# An antibody against a bacterial cupin

How does an antibody grip a surface where methionine, isoleucine and phenylalanine sit among charged side chains, glycines and alanines? The greasy groups invite close packing, while the charges and exposed backbone need water or a well-placed partner. That was the problem posed by this site on a bacterial cupin.

The target sequence: MATHFTVPHAHFTTGMSVYPVGEGAPMHKHNCDEQVTLLEGTGECEIGGVITPLAYLDSTYIPAGIFHCFRNMGTTPMRILWVYDTVRVTRTFAADGIEVEHLSPADLMGNALSQ

The starting antibody Fv: VH: QVQLQQSGADLVRPGASVKLSCTASGFTYTPSMIHWVKQRPEQGLEWIGRIITKSGVTKYAPKFQDKATLTADTSSNTAYLQLSSLTSEDTAVYYCGRGHSLQSWGQGTTLTVSS VL: DIVMTQSQKLMSTSVGDRVSITCKASQIVGFILAWYQQKPGQSPKPLIYLADQRYTGVPDRFTGSGSGTDFTLTINNVQSDDLADYFCLQDVKYPWTFGAGTKLELK

Predicted starting complex, target first:
Amino acid sequence: MATHFTVPHAHFTTGMSVYPVGEGAPMHKHNCDEQVTLLEGTGECEIGGVITPLAYLDSTYIPAGIFHCFRNMGTTPMRILWVYDTVRVTRTFAADGIEVEHLSPADLMGNALSQ
Amino acid sequence: QVQLQQSGADLVRPGASVKLSCTASGFTYTPSMIHWVKQRPEQGLEWIGRIITKSGVTKYAPKFQDKATLTADTSSNTAYLQLSSLTSEDTAVYYCGRGHSLQSWGQGTTLTVSS
Amino acid sequence: DIVMTQSQKLMSTSVGDRVSITCKASQIVGFILAWYQQKPGQSPKPLIYLADQRYTGVPDRFTGSGSGTDFTLTINNVQSDDLADYFCLQDVKYPWTFGAGTKLELK
Repeated sequence: MATHFTVPHAHFTTGMSVYPVGEGAPMHKHNCDEQVTLLEGTGECEIGGVITPLAYLDSTYIPAGIFHCFRNMGTTPMRILWVYDTVRVTRTFAADGIEVEHLSPADLMGNALSQ
Repeated sequence: QVQLQQSGADLVRPGASVKLSCTASGFTYTPSMIHWVKQRPEQGLEWIGRIITKSGVTKYAPKFQDKATLTADTSSNTAYLQLSSLTSEDTAVYYCGRGHSLQSWGQGTTLTVSS
Repeated sequence: DIVMTQSQKLMSTSVGDRVSITCKASQIVGFILAWYQQKPGQSPKPLIYLADQRYTGVPDRFTGSGSGTDFTLTINNVQSDDLADYFCLQDVKYPWTFGAGTKLELK
């Protein structure tokens, strides 16, 4: 589940996602820089081939064009806060190589299929 | 950094069961997901399945569904592959691997099934 | 199941050559394609992930390319230490499947 927060004339995009155990953000990349902060539970991320565990308030920096994913490998729900440094965000999923607009129907479908 | 140490070579009789082990060392971090792979010269590499270590949730390749059982003990950082009703077709080297993309591999365990 | 085909089972080469090893998937795997090196008596060594990304410590003479269904591992300036089996893996869809491998040997 994703929640998107928008302020008129903002220069960035932010929101939150909650993932059940065993789920997460599938392997993808985006056209902009991203920061992700863990707000609830535990998890792990893979960025540039390196797997790193995440605990409360751990934050990651993800440069544009770098494939990454987040997974809930714990026992409770995982909540993450994400911030993209632009307002027009696109995502490219590794599983099919297709670039889509963030939160478009195609983006939501791609995220679900990678579950 | 993280090293996967597998149990030693084993010689067993047909019809028996065997339990192979894979222990993570080098950090206090327990690998979140362990995969198992079978290798035979004529059949190459075959993915057996994987386990999410904290939850015990498994996935198996269909051909191993009735042959293999994956378990994990997080207190000892050890994952196990149990093989049942052994036949000569189970003679192989068995590898464990870490991560979503087999980023690290154990040294392998040679299993010989012989009468 | 996704079938991974490496059409060349054996390739003969000389030190200093450039060789290309191919891998073809029976279904679209996007960029989720890995390459491994294996020497006799050893476990596989990871080389490439996500089709074209080298793991840390892998020499830059190893290059991955391709997407979708057609992939290539290129070894520039082959060294004697590069003589091994090479195989691909798709990890997009369970069951994960490997190519049958390509053995690289000296002429």

Every structure and binding effect here came from computation, and none from measurement. H: and L: mark the antibody's heavy and light chains, numbered sequentially along each, and residues without a prefix belong to the target. Each mutant was built on and compared with the best design so far, which we'll call the template.

## CDR-L1 and CDR-H1

We began with L:F31Y. In CDR-L1, L:Phe31 lay against Phe67 and Gly97 and shared a backbone hydrogen bond with Ala94. The mutant was predicted to perform worse than the template. It could not be placed reliably, but the added hydroxyl may have been awkward to accommodate in a nonpolar contact.

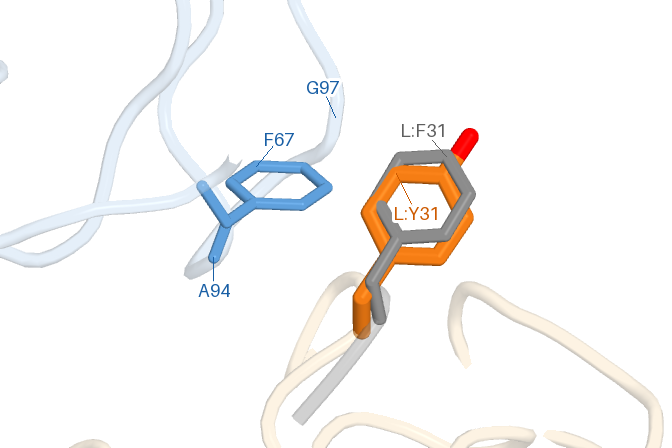
L:F31Y beside Phe67, Ala94 and Gly97, with the old side chain gray, the new one orange and the target's residues blue. Only one of the repeated predictions is pictured each time, with dashes for its possible hydrogen bonds; the text follows the consensus of the predictions, so the two can differ.

Next came H:S32Y, in CDR-H1, where the serine hydrogen-bonded to Glu44 and touched Met73. This made the modelled antibody far less sticky. No dependable pose emerged, perhaps because the ring needed more room than the serine had occupied.

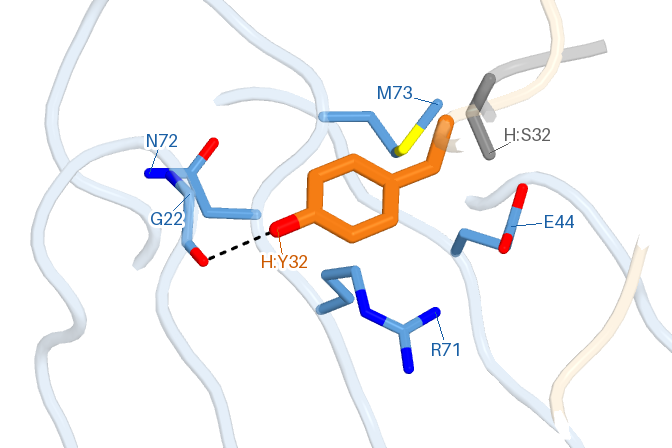
H:S32Y with Glu44, Arg71, Asn72 and Met73.

H:S32Y + L:L50F repeated that mutation and also replaced a CDR-L2 leucine resting on Met27 and Phe67. Predicted binding fell sharply, and the placement was uncertain. Since the tyrosine alone had been so costly, we learned little about the phenylalanine.

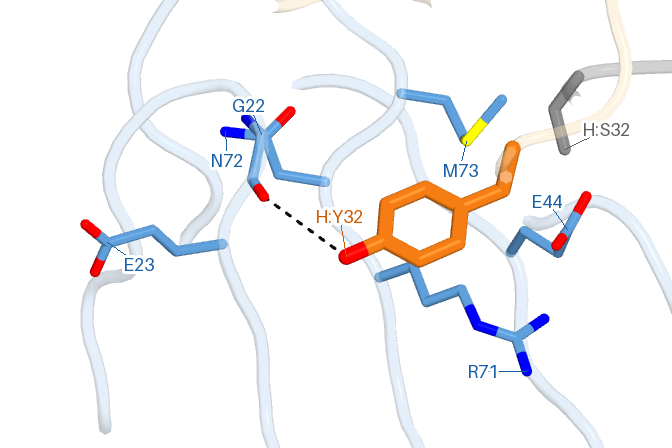
The H:S32Y mutation of the double mutant, near Glu44, Arg71 and Met73.

H:S32D put a small acid in place of the serine that bonded to Glu44. It was computed to be strongly affinity-lowering. There was no trustworthy structure, although repulsion from Glu44 may have contributed.

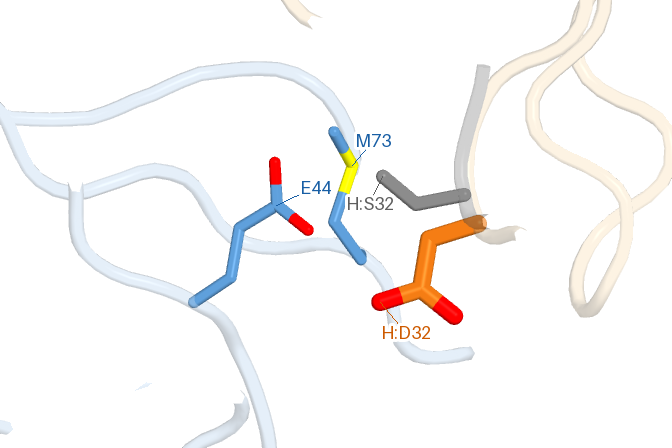
H:S32D with Glu44 and Met73.

Back in CDR-L1, L:V29L + L:F31Q changed a valine that only grazed Ala94 and Ala95, along with the ring lying against Phe67. The prediction was a large loss, with the pose unresolved. Giving up aromatic packing was a plausible cause, but the two mutations could not be separated.

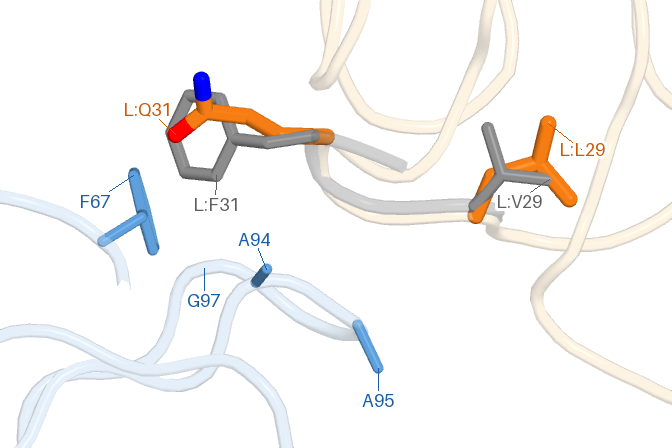
L:V29L + L:F31Q with Phe67, Ala94, Ala95 and Gly97.

H:S32K offered Glu44 an opposite charge in place of the serine's hydroxyl. The mutant fared far worse in the calculation and found no clear pose. Aromatic, acidic and basic replacements had now all cost heavily, suggesting that small size or the serine's particular geometry mattered more than charge.

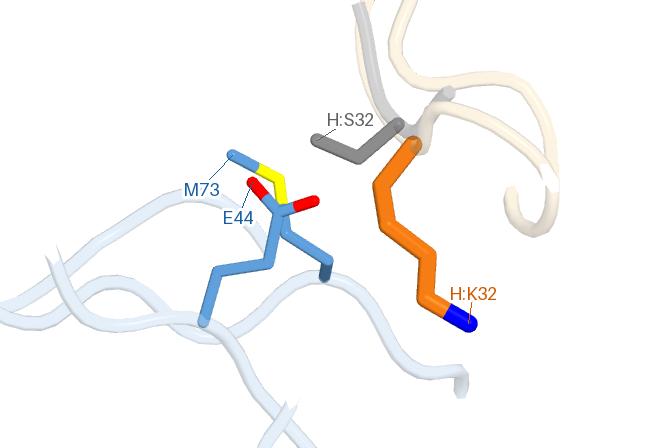
H:S32K with Glu44 and Met73.

## CDR-H3

H:Q103L replaced a glutamine that hydrogen-bonded to Glu46 and the backbone of Gly49 while leaning on Ile51. The antibody was predicted to become less sticky. Its placement was unclear, but leucine's side chain could have made neither hydrogen bond, which probably outweighed any extra greasiness.

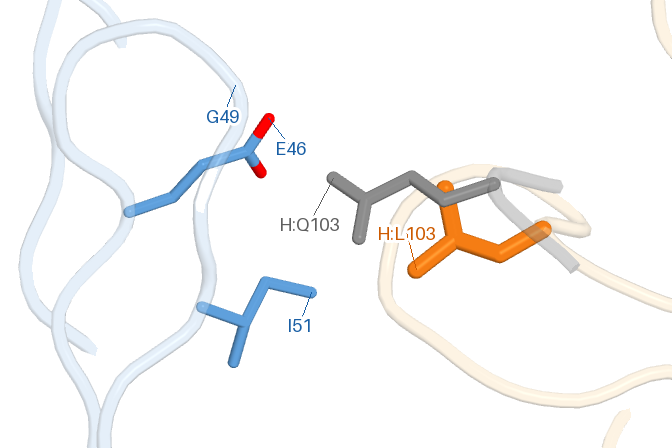
H:Q103L with Glu46, Gly49 and Ile51.

H:G99K added a long side chain where glycine had only brushed Ile51. Modelled binding improved. The lysine lay against Ile51, while H:Gln103 gave up its own contact with that residue. Lysine has a hydrocarbon stem beneath its charge, and that stem probably covered the isoleucine well. This mutant became the template.

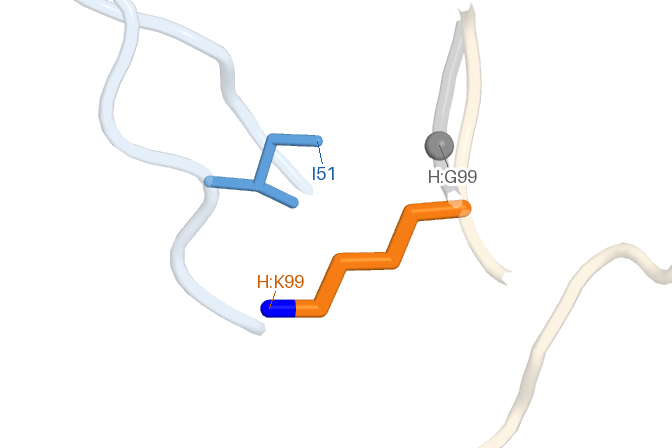
H:G99K with Ile51.

## CDR-L3 and the loop around Ala95

L:V92Y enlarged a CDR-L3 valine that rested on Ala95. It was computed to lower affinity greatly. No reliable pose was found, though a compact valine may simply have fitted where a long ring could not.

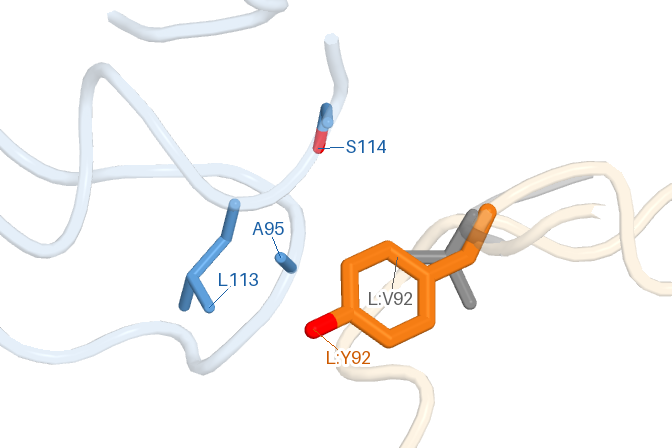
L:V92Y with Ala95, Leu113 and Ser114.

H:S55I + L:G30N altered a CDR-H2 serine at the fringe of Val21, Gly74 and Thr75, and a CDR-L1 glycine whose backbone bonded to that of Ala95. The predicted result was a heavy loss, without a convincing pose. Both mutations added bulk, and either could have been responsible.

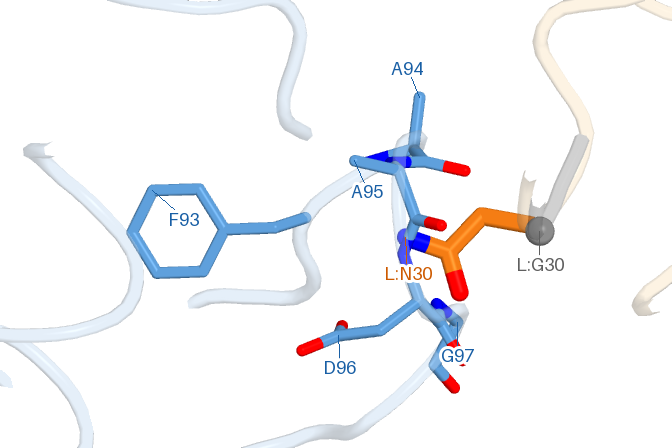
L:G30N, with the mutant laid onto the earlier design's pose, beside Ala94, Ala95 and Asp96.

L:G30R + L:F31Y changed both residues that bonded to the backbone of Ala94 and Ala95, including the ring against Phe67. In the model it performed far worse than the template and could not be placed securely. The tyrosine alone had cost less on the earlier template, hinting that the arginine added to the damage.

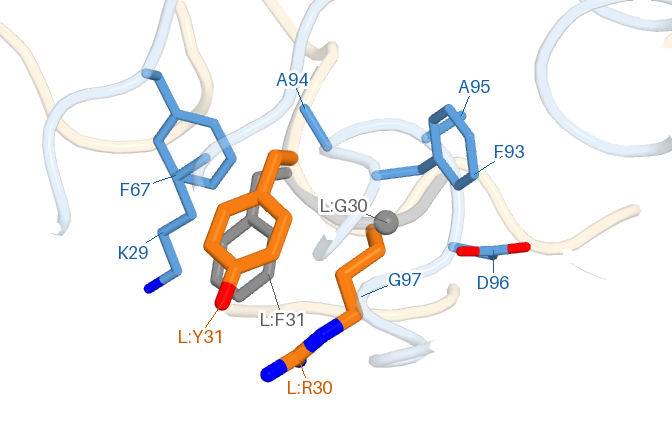
L:G30R + L:F31Y with Phe67, Ala94, Ala95, Asp96 and Gly97.

L:W96R replaced a CDR-L3 tryptophan that had no lasting contact with the target. The computed antibody became stickier. The arginine made no persistent contact either, so the contacts did not explain the gain. We carried it forward alongside H:G99K.

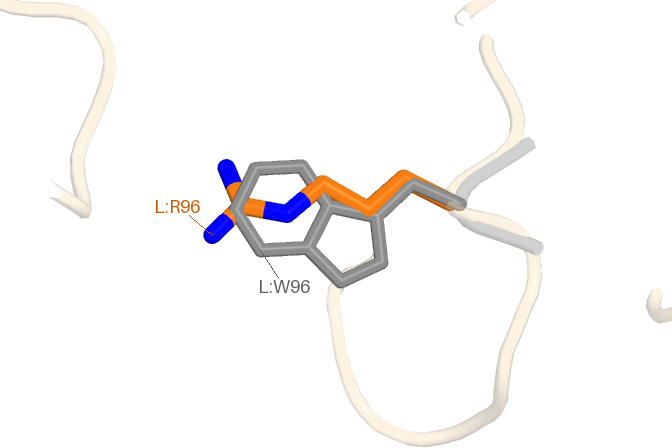
L:W96R, with no target residue close enough to be drawn.

H:K54L + L:G30V changed a CDR-H2 lysine skirting Thr42, Met73, Gly74 and Thr75, plus the glycine bonded to Ala95. Predicted binding was reduced. The leucine stayed peripheral, and the valine only skimmed Ala94, Asp96 and Gly97. Both CDR-L1 backbone hydrogen bonds disappeared, as did the contacts of L:Phe31 with Gly97 and L:Ile32 with Ala95. Glycine probably allowed a close approach that side chains obstructed, although it was never mutated alone.

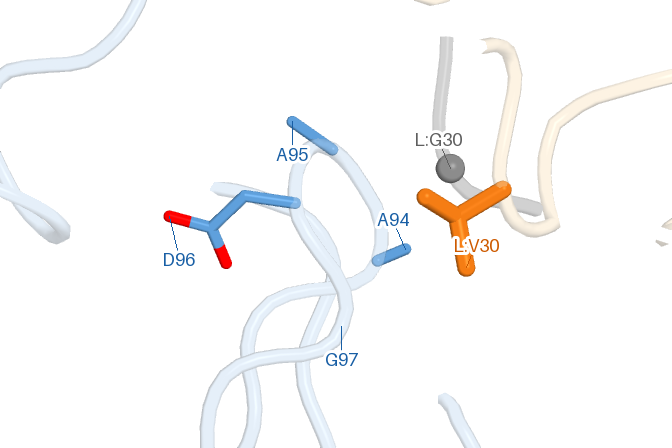
L:G30V with Ala94, Ala95, Asp96 and Gly97.

## CDR-H2 and the methionines

H:R50Y + L:I32L replaced a CDR-H2 arginine that just reached Gly22 and a CDR-L1 isoleucine lying against Ala94 and Ala95. The pair was predicted to enhance affinity. The tyrosine held no regular contact, while the leucine kept both alanines and added Met27. Elsewhere, H:Ser55 settled against Gly74, and H:Lys99 gained a hydrogen bond to the Ile51 backbone. Leucine's different branching may have improved the fit, but neither mutation could be credited alone. Both joined the template.

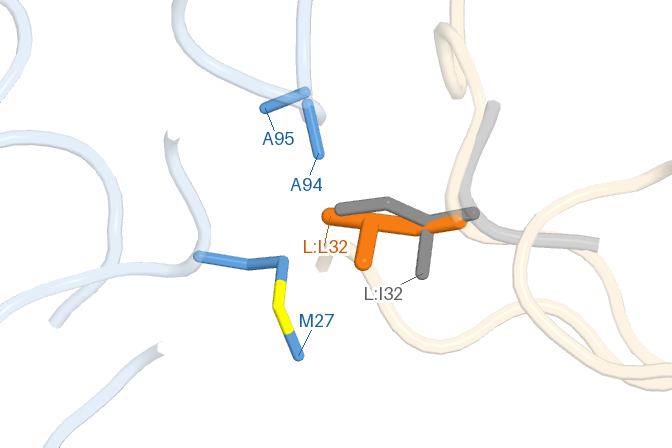
L:I32L with Met27, Ala94 and Ala95.

H:I52M + H:R98E changed a CDR-H2 isoleucine resting on Met73 and a CDR-H3 arginine with no consistent target contact. The prediction was essentially no change, so the template stayed. The methionine touched Gly22 as well as Met73, the glutamate remained unengaged, and L:Tyr49 gained a hydrogen bond to the Gly49 backbone. However, H:Thr30 lost Pro53, H:Pro31 lost Met73 and H:Ser55 lost Gly74, so gains and losses may have cancelled.

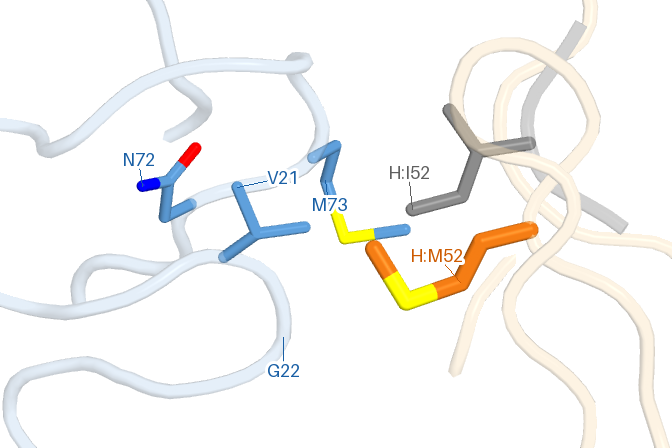
H:I52M from the double mutant, with Val21, Gly22, Asn72 and Met73.

H:S55N enlarged the serine that now sat against Gly74. The mutant was computed to perform far worse. The asparagine hydrogen-bonded to the Met73 backbone and touched Thr75, but no longer nestled against Gly74. Close fit to that glycine may have been worth more than the new bond.

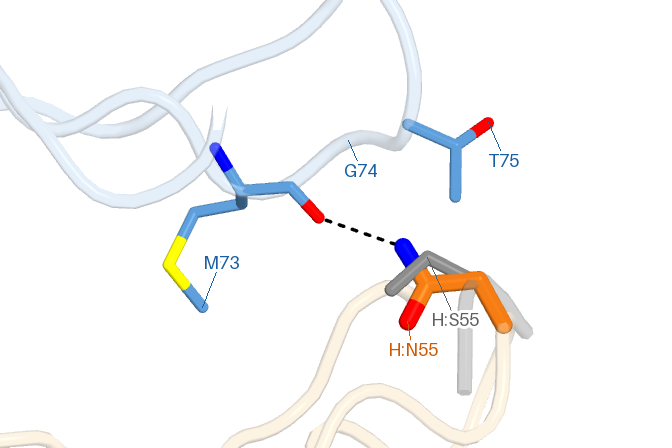
H:S55N with Met73, Gly74 and Thr75.

H:I52M was then tried alone, again replacing the isoleucine on Met73. It left the modelled antibody less sticky. The methionine reached Gly22 and Met73 as before, but H:Met33 lost Met73 and H:Ser55 lost Gly74. The longer, more flexible side chain probably unsettled its neighbors. H:R98E may have offset that cost in the double mutant, though it made no lasting contact itself.

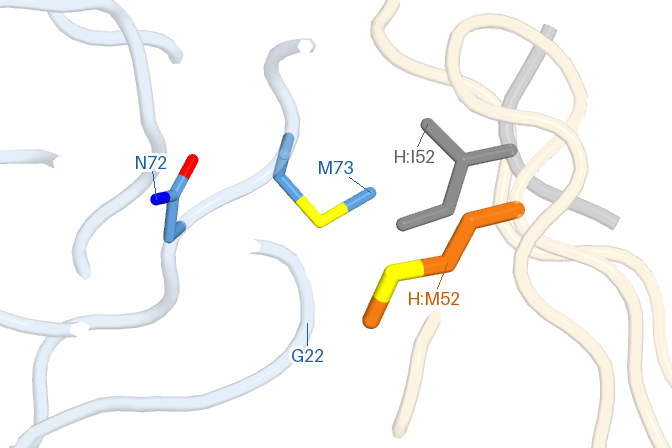
H:I52M with Gly22, Asn72 and Met73.

H:S55T added a methyl group to the serine against Gly74. Predicted binding went down, even though the threonine kept Gly74 and added Thr75. The contacts gave no clear reason, but the asparagine and threonine results together suggested a spot with little room to spare.

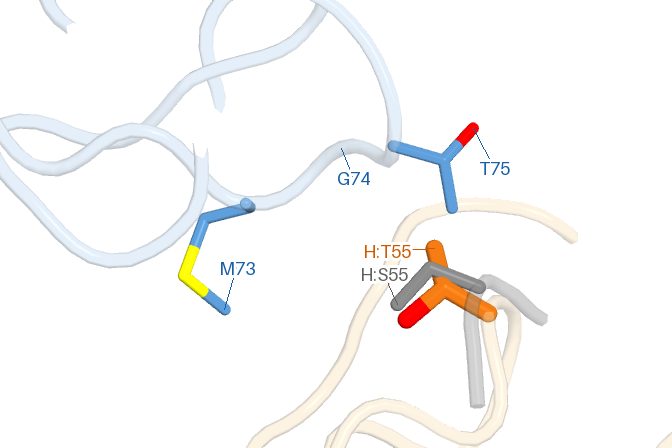
H:S55T with Met73, Gly74 and Thr75.

## What this target wanted

The best design carried H:R50Y + H:G99K + L:I32L + L:W96R. It was predicted to bind far better than the start, with moderate confidence in its modelled interface.

Its sequence: VH: QVQLQQSGADLVRPGASVKLSCTASGFTYTPSMIHWVKQRPEQGLEWIGYIITKSGVTKYAPKFQDKATLTADTSSNTAYLQLSSLTSEDTAVYYCGRKHSLQSWGQGTTLTVSS VL: DIVMTQSQKLMSTSVGDRVSITCKASQIVGFLLAWYQQKPGQSPKPLIYLADQRYTGVPDRFTGSGSGTDFTLTINNVQSDDLADYFCLQDVKYPRTFGAGTKLELK

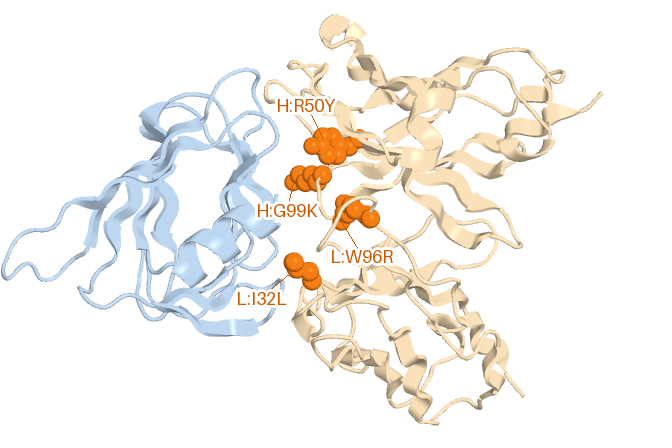
The final complex, with the target pale blue, the binder pale orange and the side chains that differ from the start as orange spheres.

On the light chain, the predictions favored a close, largely nonpolar fit. L:Gly30 and L:Phe31 supplied backbone hydrogen bonds to Ala95 and Ala94, with an unsubstituted ring against Phe67. Aliphatic side chains surrounded them: L:Leu32 on Met27 and both alanines, L:Leu50 on Phe67 and compact L:Val92 on Ala95. The framework residue L:Tyr49 covered Gly48 and Gly49.

On the heavy chain, they favored side chains that could reach the target's backbone, with H:Lys99 both covering and bonding to Ile51, and H:Gln103 bonding to Gly49. H:His100 lay against Arg71. Met73 was enclosed by H:Pro31, H:Met33 and H:Ile52, where branched isoleucine did better than methionine. Small serines were preferred at H:55 and H:32, although the latter's bond to Glu44 was not among the final contacts. L:Arg96 helped for reasons the contacts did not reveal.

The predictions argued against enlarging those serines or L:Val92, putting a polar group on L:Phe31, making H:Gln103 nonpolar and, less certainly, adding any side chain at L:Gly30. They gave little reason to chase an extra contact that disturbed the fit around it.